# A minibinder for a PIN family toxin

The binder covers a mostly helical face of its target, a putative PIN family toxin component of a toxin-antitoxin system from Gammaproteobacteria. Hydrophobic side chains lie between charged ones on this surface, with an exposed strand along one edge. The binder's first and third helices rest on the face, and its N-terminal strand pairs with the target's strand.

Target sequence: MKMNKLPQIVIDTCVLISALLSRQGASFNLLKRLGTGEFEINLSVPLCFEYESIAKRIALEKQLQLTEKDIEELVEIMTKSANLWKIYFLTRPFLPDPNDELLLELAFHANCDFIVTHNLKDFRGVKDYFGIEVVTPKQFIQFLETQHQE

Starting binder: EKLRRGRISEEKFKEIVEAFKRIISRLKEKEKDELTPEEREEFDTAFDRLDEFYDLGDYRTLSEVHSIGFDVIGLYAERKEQ

Structure prediction before any mutation:
Amino acid sequence: MKMNKLPQIVIDTCVLISALLSRQGASFNLLKRLGTGEFEINLSVPLCFEYESIAKRIALEKQLQLTEKDIEELVEIMTKSANLWKIYFLTRPFLPDPNDELLLELAFHANCDFIVTHNLKDFRGVKDYFGIEVVTPKQFIQFLETQHQE
Amino acid sequence: EKLRRGRISEEKFKEIVEAFKRIISRLKEKEKDELTPEEREEFDTAFDRLDEFYDLGDYRTLSEVHSIGFDVIGLYAERKEQ
């Protein structure tokens, strides 16, 4: 399906983490395509804090060479490429995990077309109820390839 | 409420390049005694290319900047794993 506007997406924290742990996967390749004009990412302040918090913990646990400052600057790079939103949490929760709910609320408020995650089952019901596609990084990249037919 | 558009300006572009350069510089310094000549050349090449993009200021090349920066970071962030 060809879209007439840039896809609007949110990226689950697990995708960022997968990209930090492996250069060989779709998560890493998706991050490299930031700024290509093929899609726009949407972030909120709470999601940026979650990115930093979890990435710093994983870097320590896996003994990555990234310092806390490096991780802060990586998230800063992502935010400079993103639409940034203030989230106002007045709605009834749809998902059981608060972190998944945070991502969903952002996707809804930003009118996103896609939630990109490795954990499709954690977002069961979102497509049917909100009309937001829930896809893996590999699936999203495959979608982008269908948009390049010229 | 939308706080900021994600549209890249020349100013944001240069800030992104500088952030990548700072990360890459810290990685290079931390690993300098463990880098092979080939790995050192990869750092130096990446840094030189990022400088060229910074000097040109053409924000339409942001994808190349992201590609260079994430490739170097991803390749060398894992060196001490195990």

All structures and outcomes here are computed, with nothing measured in a laboratory. Each design adds swaps to the best design so far and is compared with it. Residues belong to the binder unless marked as the target's.

## The helical face and its charged rim

Q: What does Phe20Val + Ser67Ala do to the starting design?

A: Predicted binding is greatly reduced, and no reliable complex emerges. Phe20, in helix 1, originally rests against target Ile77, while Ser67 in helix 3 only grazes target Lys32. Losing the large ring may leave a hydrophobic gap, though the swaps are not tested separately.

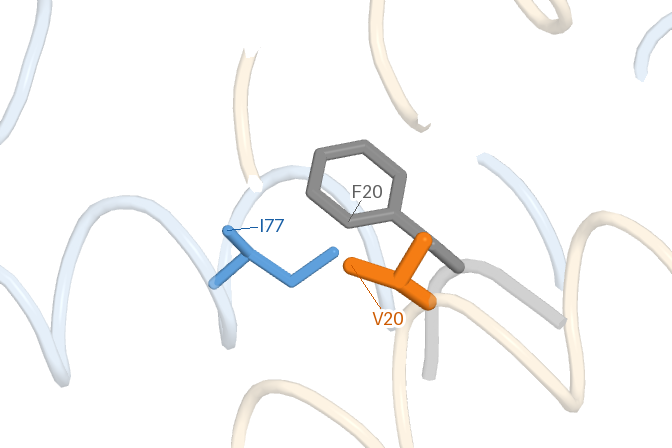
Phe20Val beside target Ile77, with the old side chain gray, the new one orange and target residues blue. The close-ups each come from a single predicted structure, whose polar contacts are dashed; the description keeps to bonds found in a majority of the models.

Q: How does Lys30Asn + Asp71Trp fare?

A: It reduces predicted binding, so the starting design stays. Position 30 in helix 1 makes little contact either way. In helix 3, Trp71 gives up aspartate's salt bridge with target Lys32 and lies against target Arg23. Neighboring Phe70 also loses target Lys32, so the bulky ring may unsettle the local fit.

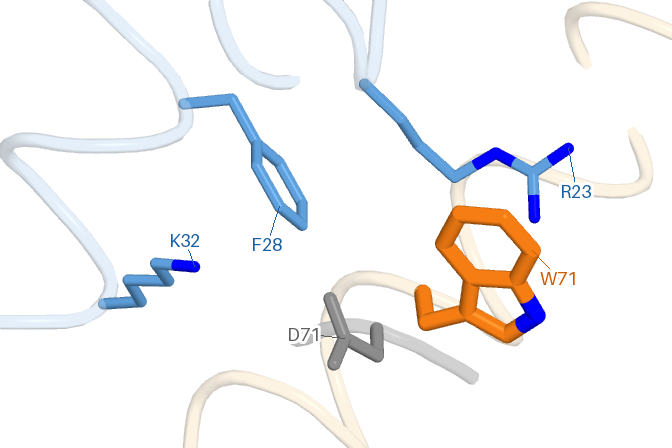
Asp71Trp with target Arg23, Phe28 and Lys32.

Q: What follows from Ile8Met + Lys30Arg?

A: Predicted binding is improved, and both swaps carry forward. Met8, in a loop, touches target Ser81 as isoleucine did. Where lysine merely brushed the surface, Arg30 hydrogen-bonds to the backbone of target Gln65, lies against target Thr67 and forms a salt bridge with target Asp70. Arginine's reach and multiple hydrogen-bond donors plausibly suit this polar rim, although Met8 may contribute.

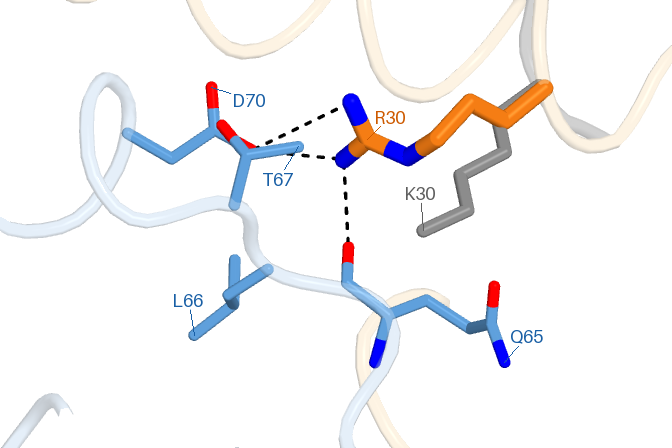
Lys30Arg with target Gln65, Leu66, Thr67 and Asp70.

Q: What about Ala19Leu + Arg26Gln, both in helix 1?

A: Predicted binding is essentially unchanged, and neither is kept. Leu19 extends alanine's contact with target Ile77 to target Glu73, Glu76 and Lys80. Gln26, however, loses arginine's salt bridges with target Asp70 and Glu73. A packing gain and an electrostatic loss may cancel.

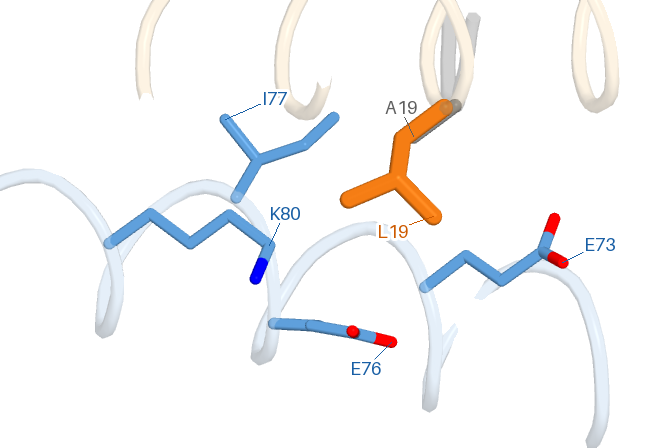
Ala19Leu with target Glu73, Glu76, Ile77 and Lys80.

## Helix 3 and the paired strands

Q: What is the effect of Ser63Ala + Gly74Phe in helix 3?

A: The pair improves predicted binding and joins the best design so far. Position 63 remains at the fringe of target Lys32 and Thr36. Glycine at 74 hardly reached the target, but phenylalanine nestles among target Leu20, Arg23, Phe28, Leu66 and Leu74. Filling this largely hydrophobic pocket is the likeliest explanation, though the swap is not isolated.

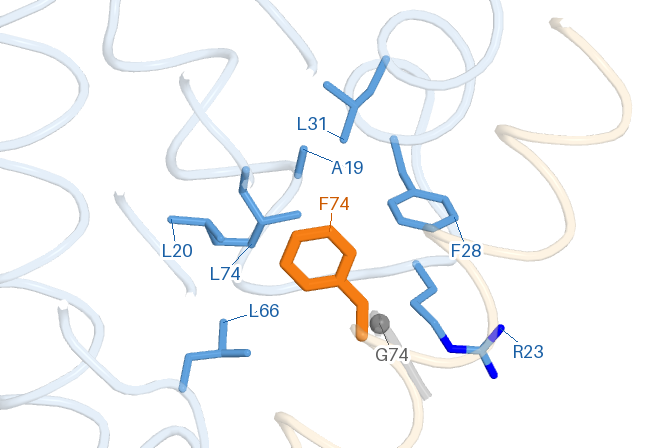
Gly74Phe with target Leu20, Arg23, Phe28, Leu66 and Leu74.

Q: How does Glu1Asp + Ile23Lys + Phe74Ile compare?

A: Predicted binding is sharply reduced, with no dependable placement of the binder, and the swaps are dropped. Glu1 paired with target Lys86 through its backbone, which aspartate could also do. Lys23 puts a charge where isoleucine, in helix 1, met target Leu74, and branched Ile74 may fit the ring's pocket poorly. Either could be responsible.

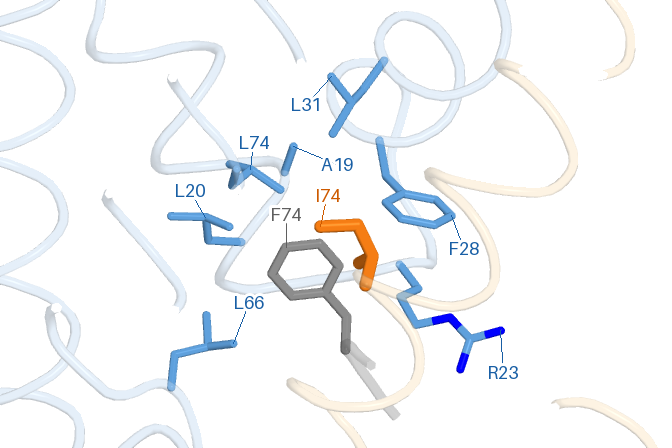
Phe74Ile with target Leu20, Arg23, Phe28, Leu66 and Leu74.

Q: What happens with Lys2Glu + Arg4Gln in the strand?

A: Predicted binding stays about level, so neither is adopted. Glu2 still touches target Trp85 but loses target Asn83. Gln4 keeps arginine's hydrogen bonds to the backbone of target Thr79, Ala82 and Leu84. Strand pairing relies on backbone atoms, which probably explains the tolerance.

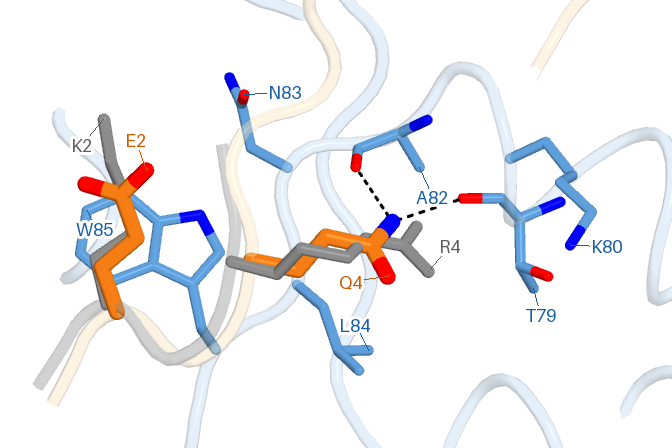
Arg4Gln and Lys2Glu with target Thr79, Ala82, Asn83, Leu84 and Trp85.

Q: And Arg5Ser + Phe70Leu?

A: These leave predicted binding unchanged and are set aside. Loop position 5 only skims the target either way. In helix 3, Leu70 retains target Phe28, Leu31 and Lys32 but no longer reaches target Leu74, Ile77 and Met78. Leucine apparently covers enough of this hydrophobic patch.

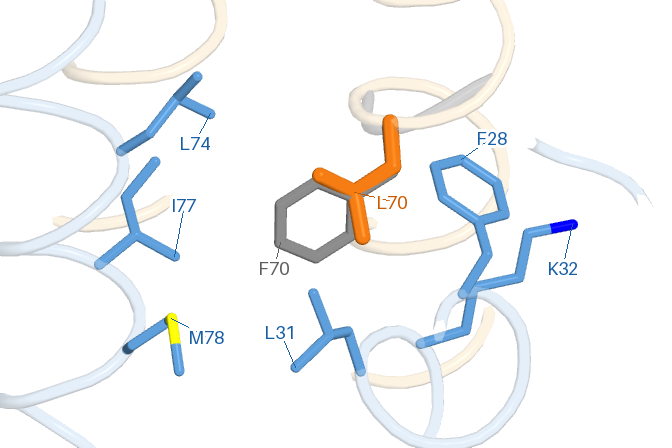
Phe70Leu with target Phe28, Leu31, Lys32, Leu74, Ile77 and Met78.

## Where the two helices meet the target

Q: What comes of Arg30Glu + Phe70Thr + Ala77Met?

A: A large reduction in predicted binding, with no trustworthy complex, rules this design out. Glu30 puts a negative charge where arginine paired with target Asp70. Thr70 is small and polar for the ring's hydrophobic patch. Met77 adds bulk where alanine, in helix 3, sat against target Leu66. Any of these could contribute.

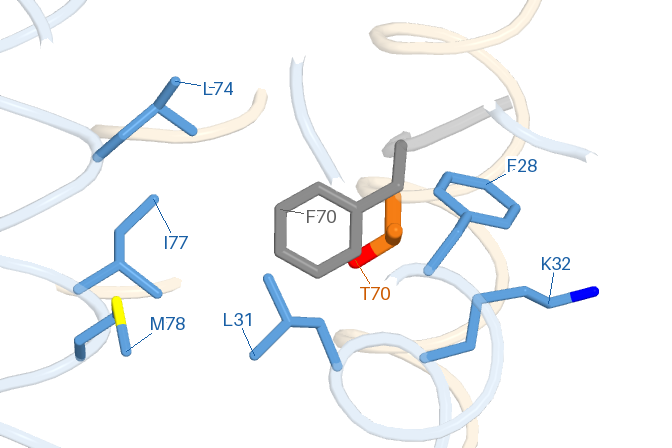
Phe70Thr with target Phe28, Leu31, Leu74, Ile77 and Met78.

Q: Where does Ile23Val + Asp71Asn lead?

A: Predicted binding is about the same, and the swaps are not retained. Val23 keeps target Asp70 and Glu73 but falls short of target Leu74. Asn71 trades the salt bridge with target Lys32 for a hydrogen bond to target Arg23 and contact with target Phe28. That salt bridge therefore seems replaceable.

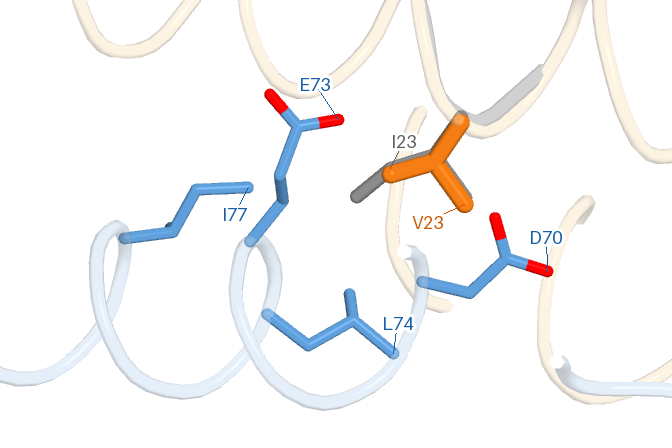
Ile23Val with target Asp70, Glu73, Leu74 and Ile77.

Q: What does Phe20Tyr + Leu62Pro + Phe70Val bring?

A: Predicted binding is greatly reduced, and all are discarded. Tyr20 still meets target Ile77, and Pro62 still meets target Gly35. Val70 keeps target Phe28 and Lys32 but loses target Leu31, Leu74, Ile77 and Met78. Valine may be too small, proline may strain helix 3, and tyrosine's hydroxyl may be awkward to bury.

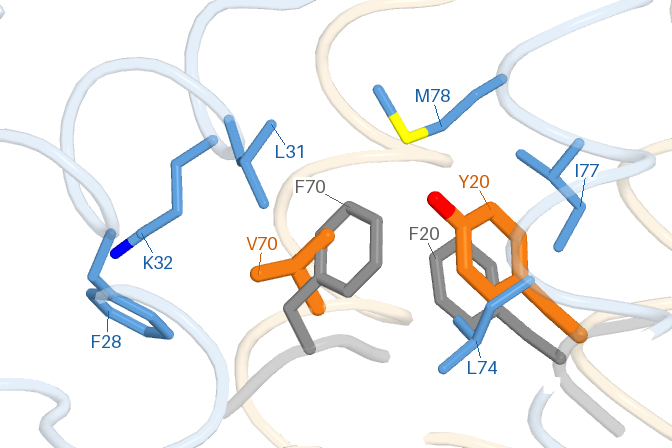
Phe70Val and Phe20Tyr with target Phe28, Leu31, Lys32, Leu74, Ile77 and Met78.

Q: How does Leu75Trp + Glu78Gln, late in helix 3, perform?

A: It leaves predicted binding much as it was and is not kept. Trp75 leans on target Arg23 as leucine did. Gln78 hydrogen-bonds to the backbone of target Ala19 and Leu20, where glutamate made little contact, while Asp71 switches its salt bridge from target Lys32 to target Arg23. The new contacts bring no clear net gain.

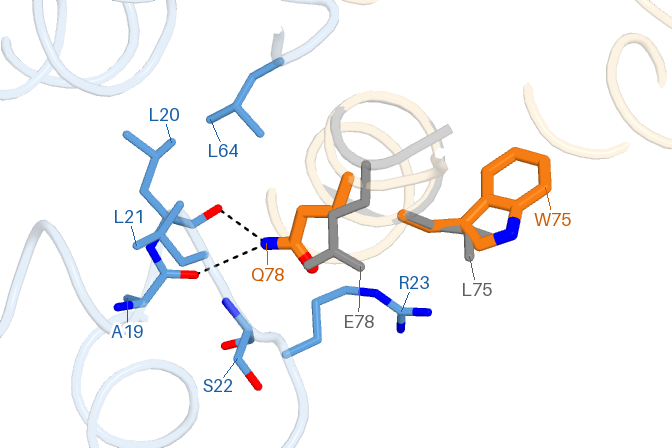
Glu78Gln and Leu75Trp with target Ala19, Leu20, Leu21, Ser22 and Arg23.

## The helix flanks and ends

Q: What results from Ala19Leu + Glu31Met + Leu62Ile?

A: Predicted binding is improved, making this the best design so far. Leu19 spreads from target Ile77 to target Glu73 and Glu76, this time with Arg26 still present. Ile62 adds target Thr36 to leucine's contact with target Gly35. Met31, in helix 1, makes no lasting contact, where glutamate only brushed target Gln65. Broader packing may explain the gain, but no single swap can claim it.

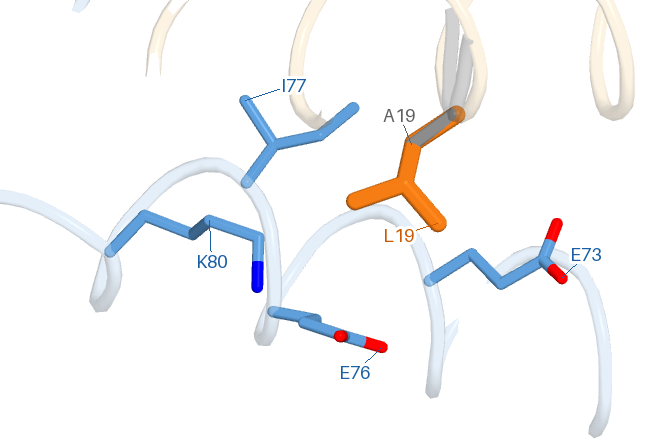
Ala19Leu with target Glu73, Glu76, Ile77 and Lys80.

Q: What about Arg22Gly + Glu81Lys?

A: Predicted binding holds steady, and neither carries forward. Gly22, in helix 1, loses the salt bridge with target Glu73, while Lys81 in the tail settles against target Gln65, which glutamate scarcely reached. The lost bridge may be dispensable, or the new contact may offset it.

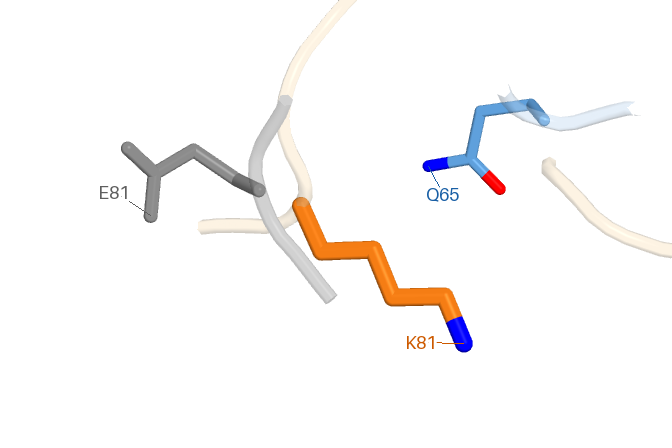
Glu81Lys with target Gln65.

Q: How does Leu75Tyr + Gln82Leu turn out?

A: Predicted binding is effectively unchanged, so these are left out too. Tyr75 rests on target Arg23, like leucine and tryptophan before it, suggesting that this spot accepts various large side chains. Terminal position 82 has no consistent target contact either way.

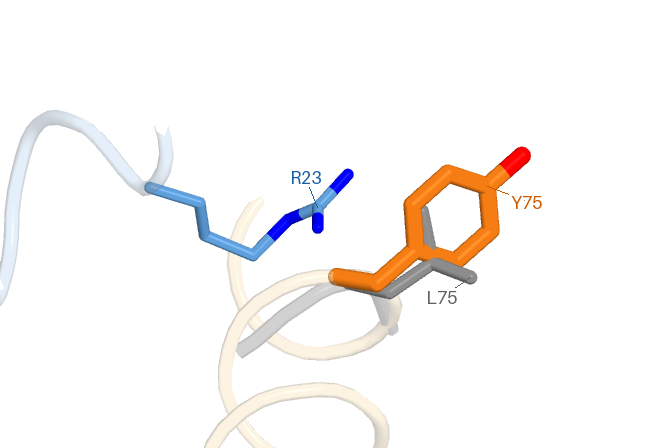
Leu75Tyr with target Arg23.

Q: What is the outcome of Ile16Met + Leu27Ala + Phe74Leu?

A: This combination reduces predicted binding and is not adopted. In helix 1, Met16 keeps target Ile77 and Lys80, but Ala27 loses leucine's contact with target Gln65. Leu74 keeps target Leu20, Arg23 and Phe28 yet no longer reaches the target's own Leu74. Thinner packing at 27, 74 or both probably accounts for the loss.

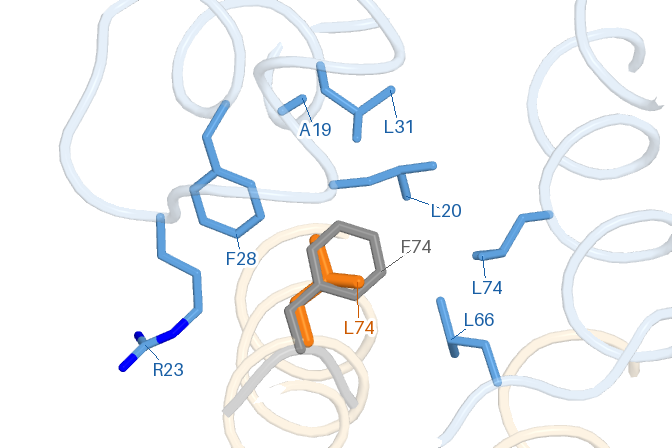
Phe74Leu with target Leu20, Arg23, Phe28 and Leu74.

## The whole interface

The best design overall carries Ile8Met + Ala19Leu + Lys30Arg + Glu31Met + Leu62Ile + Ser63Ala + Gly74Phe. Its predicted binding is greatly improved over the start, and its interface is modelled with confidence.

Final binder: EKLRRGRMSEEKFKEIVELFKRIISRLKERMKDELTPEEREEFDTAFDRLDEFYDLGDYRTIAEVHSIGFDVIFLYAERKEQ

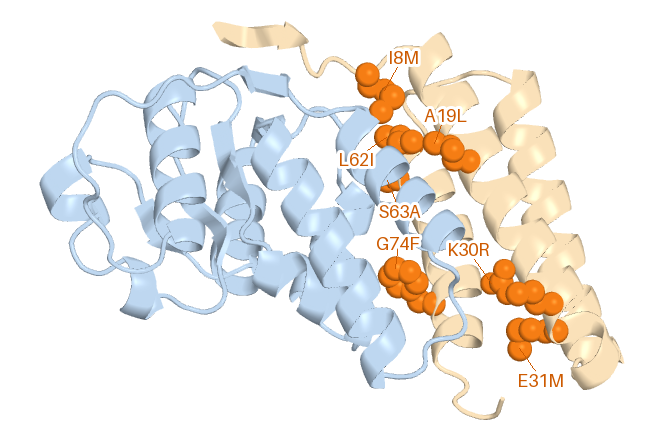
The final complex, with the target pale blue, the binder pale orange and side chains that differ from the start as orange spheres.

Since every design combines swaps, preferences at single positions are inferences. The predictions favor a well-filled hydrophobic center: phenylalanine at 74 among target Leu20, Phe28 and Leu74, phenylalanine or leucine at 70 against target Phe28 and Leu31, and phenylalanine at 20 on target Ile77. Around it they favor aliphatic side chains, such as Leu19, Ile23 or Val23, Leu27 and Ile62.

At the rim, they favor arginine at 30, and probably at 26, facing target Asp70. The strand keeps its backbone pairing with target Leu84 and Lys86 but tolerates side-chain changes at 2 and 4. Position 75 is also permissive.

The swaps to avoid are those seen only in designs with reduced predicted binding, especially valine or threonine at 70, smaller side chains in place of Phe74, valine or tyrosine at 20, lysine at 23, glutamate at 30, tryptophan at 71 and proline within helix 3.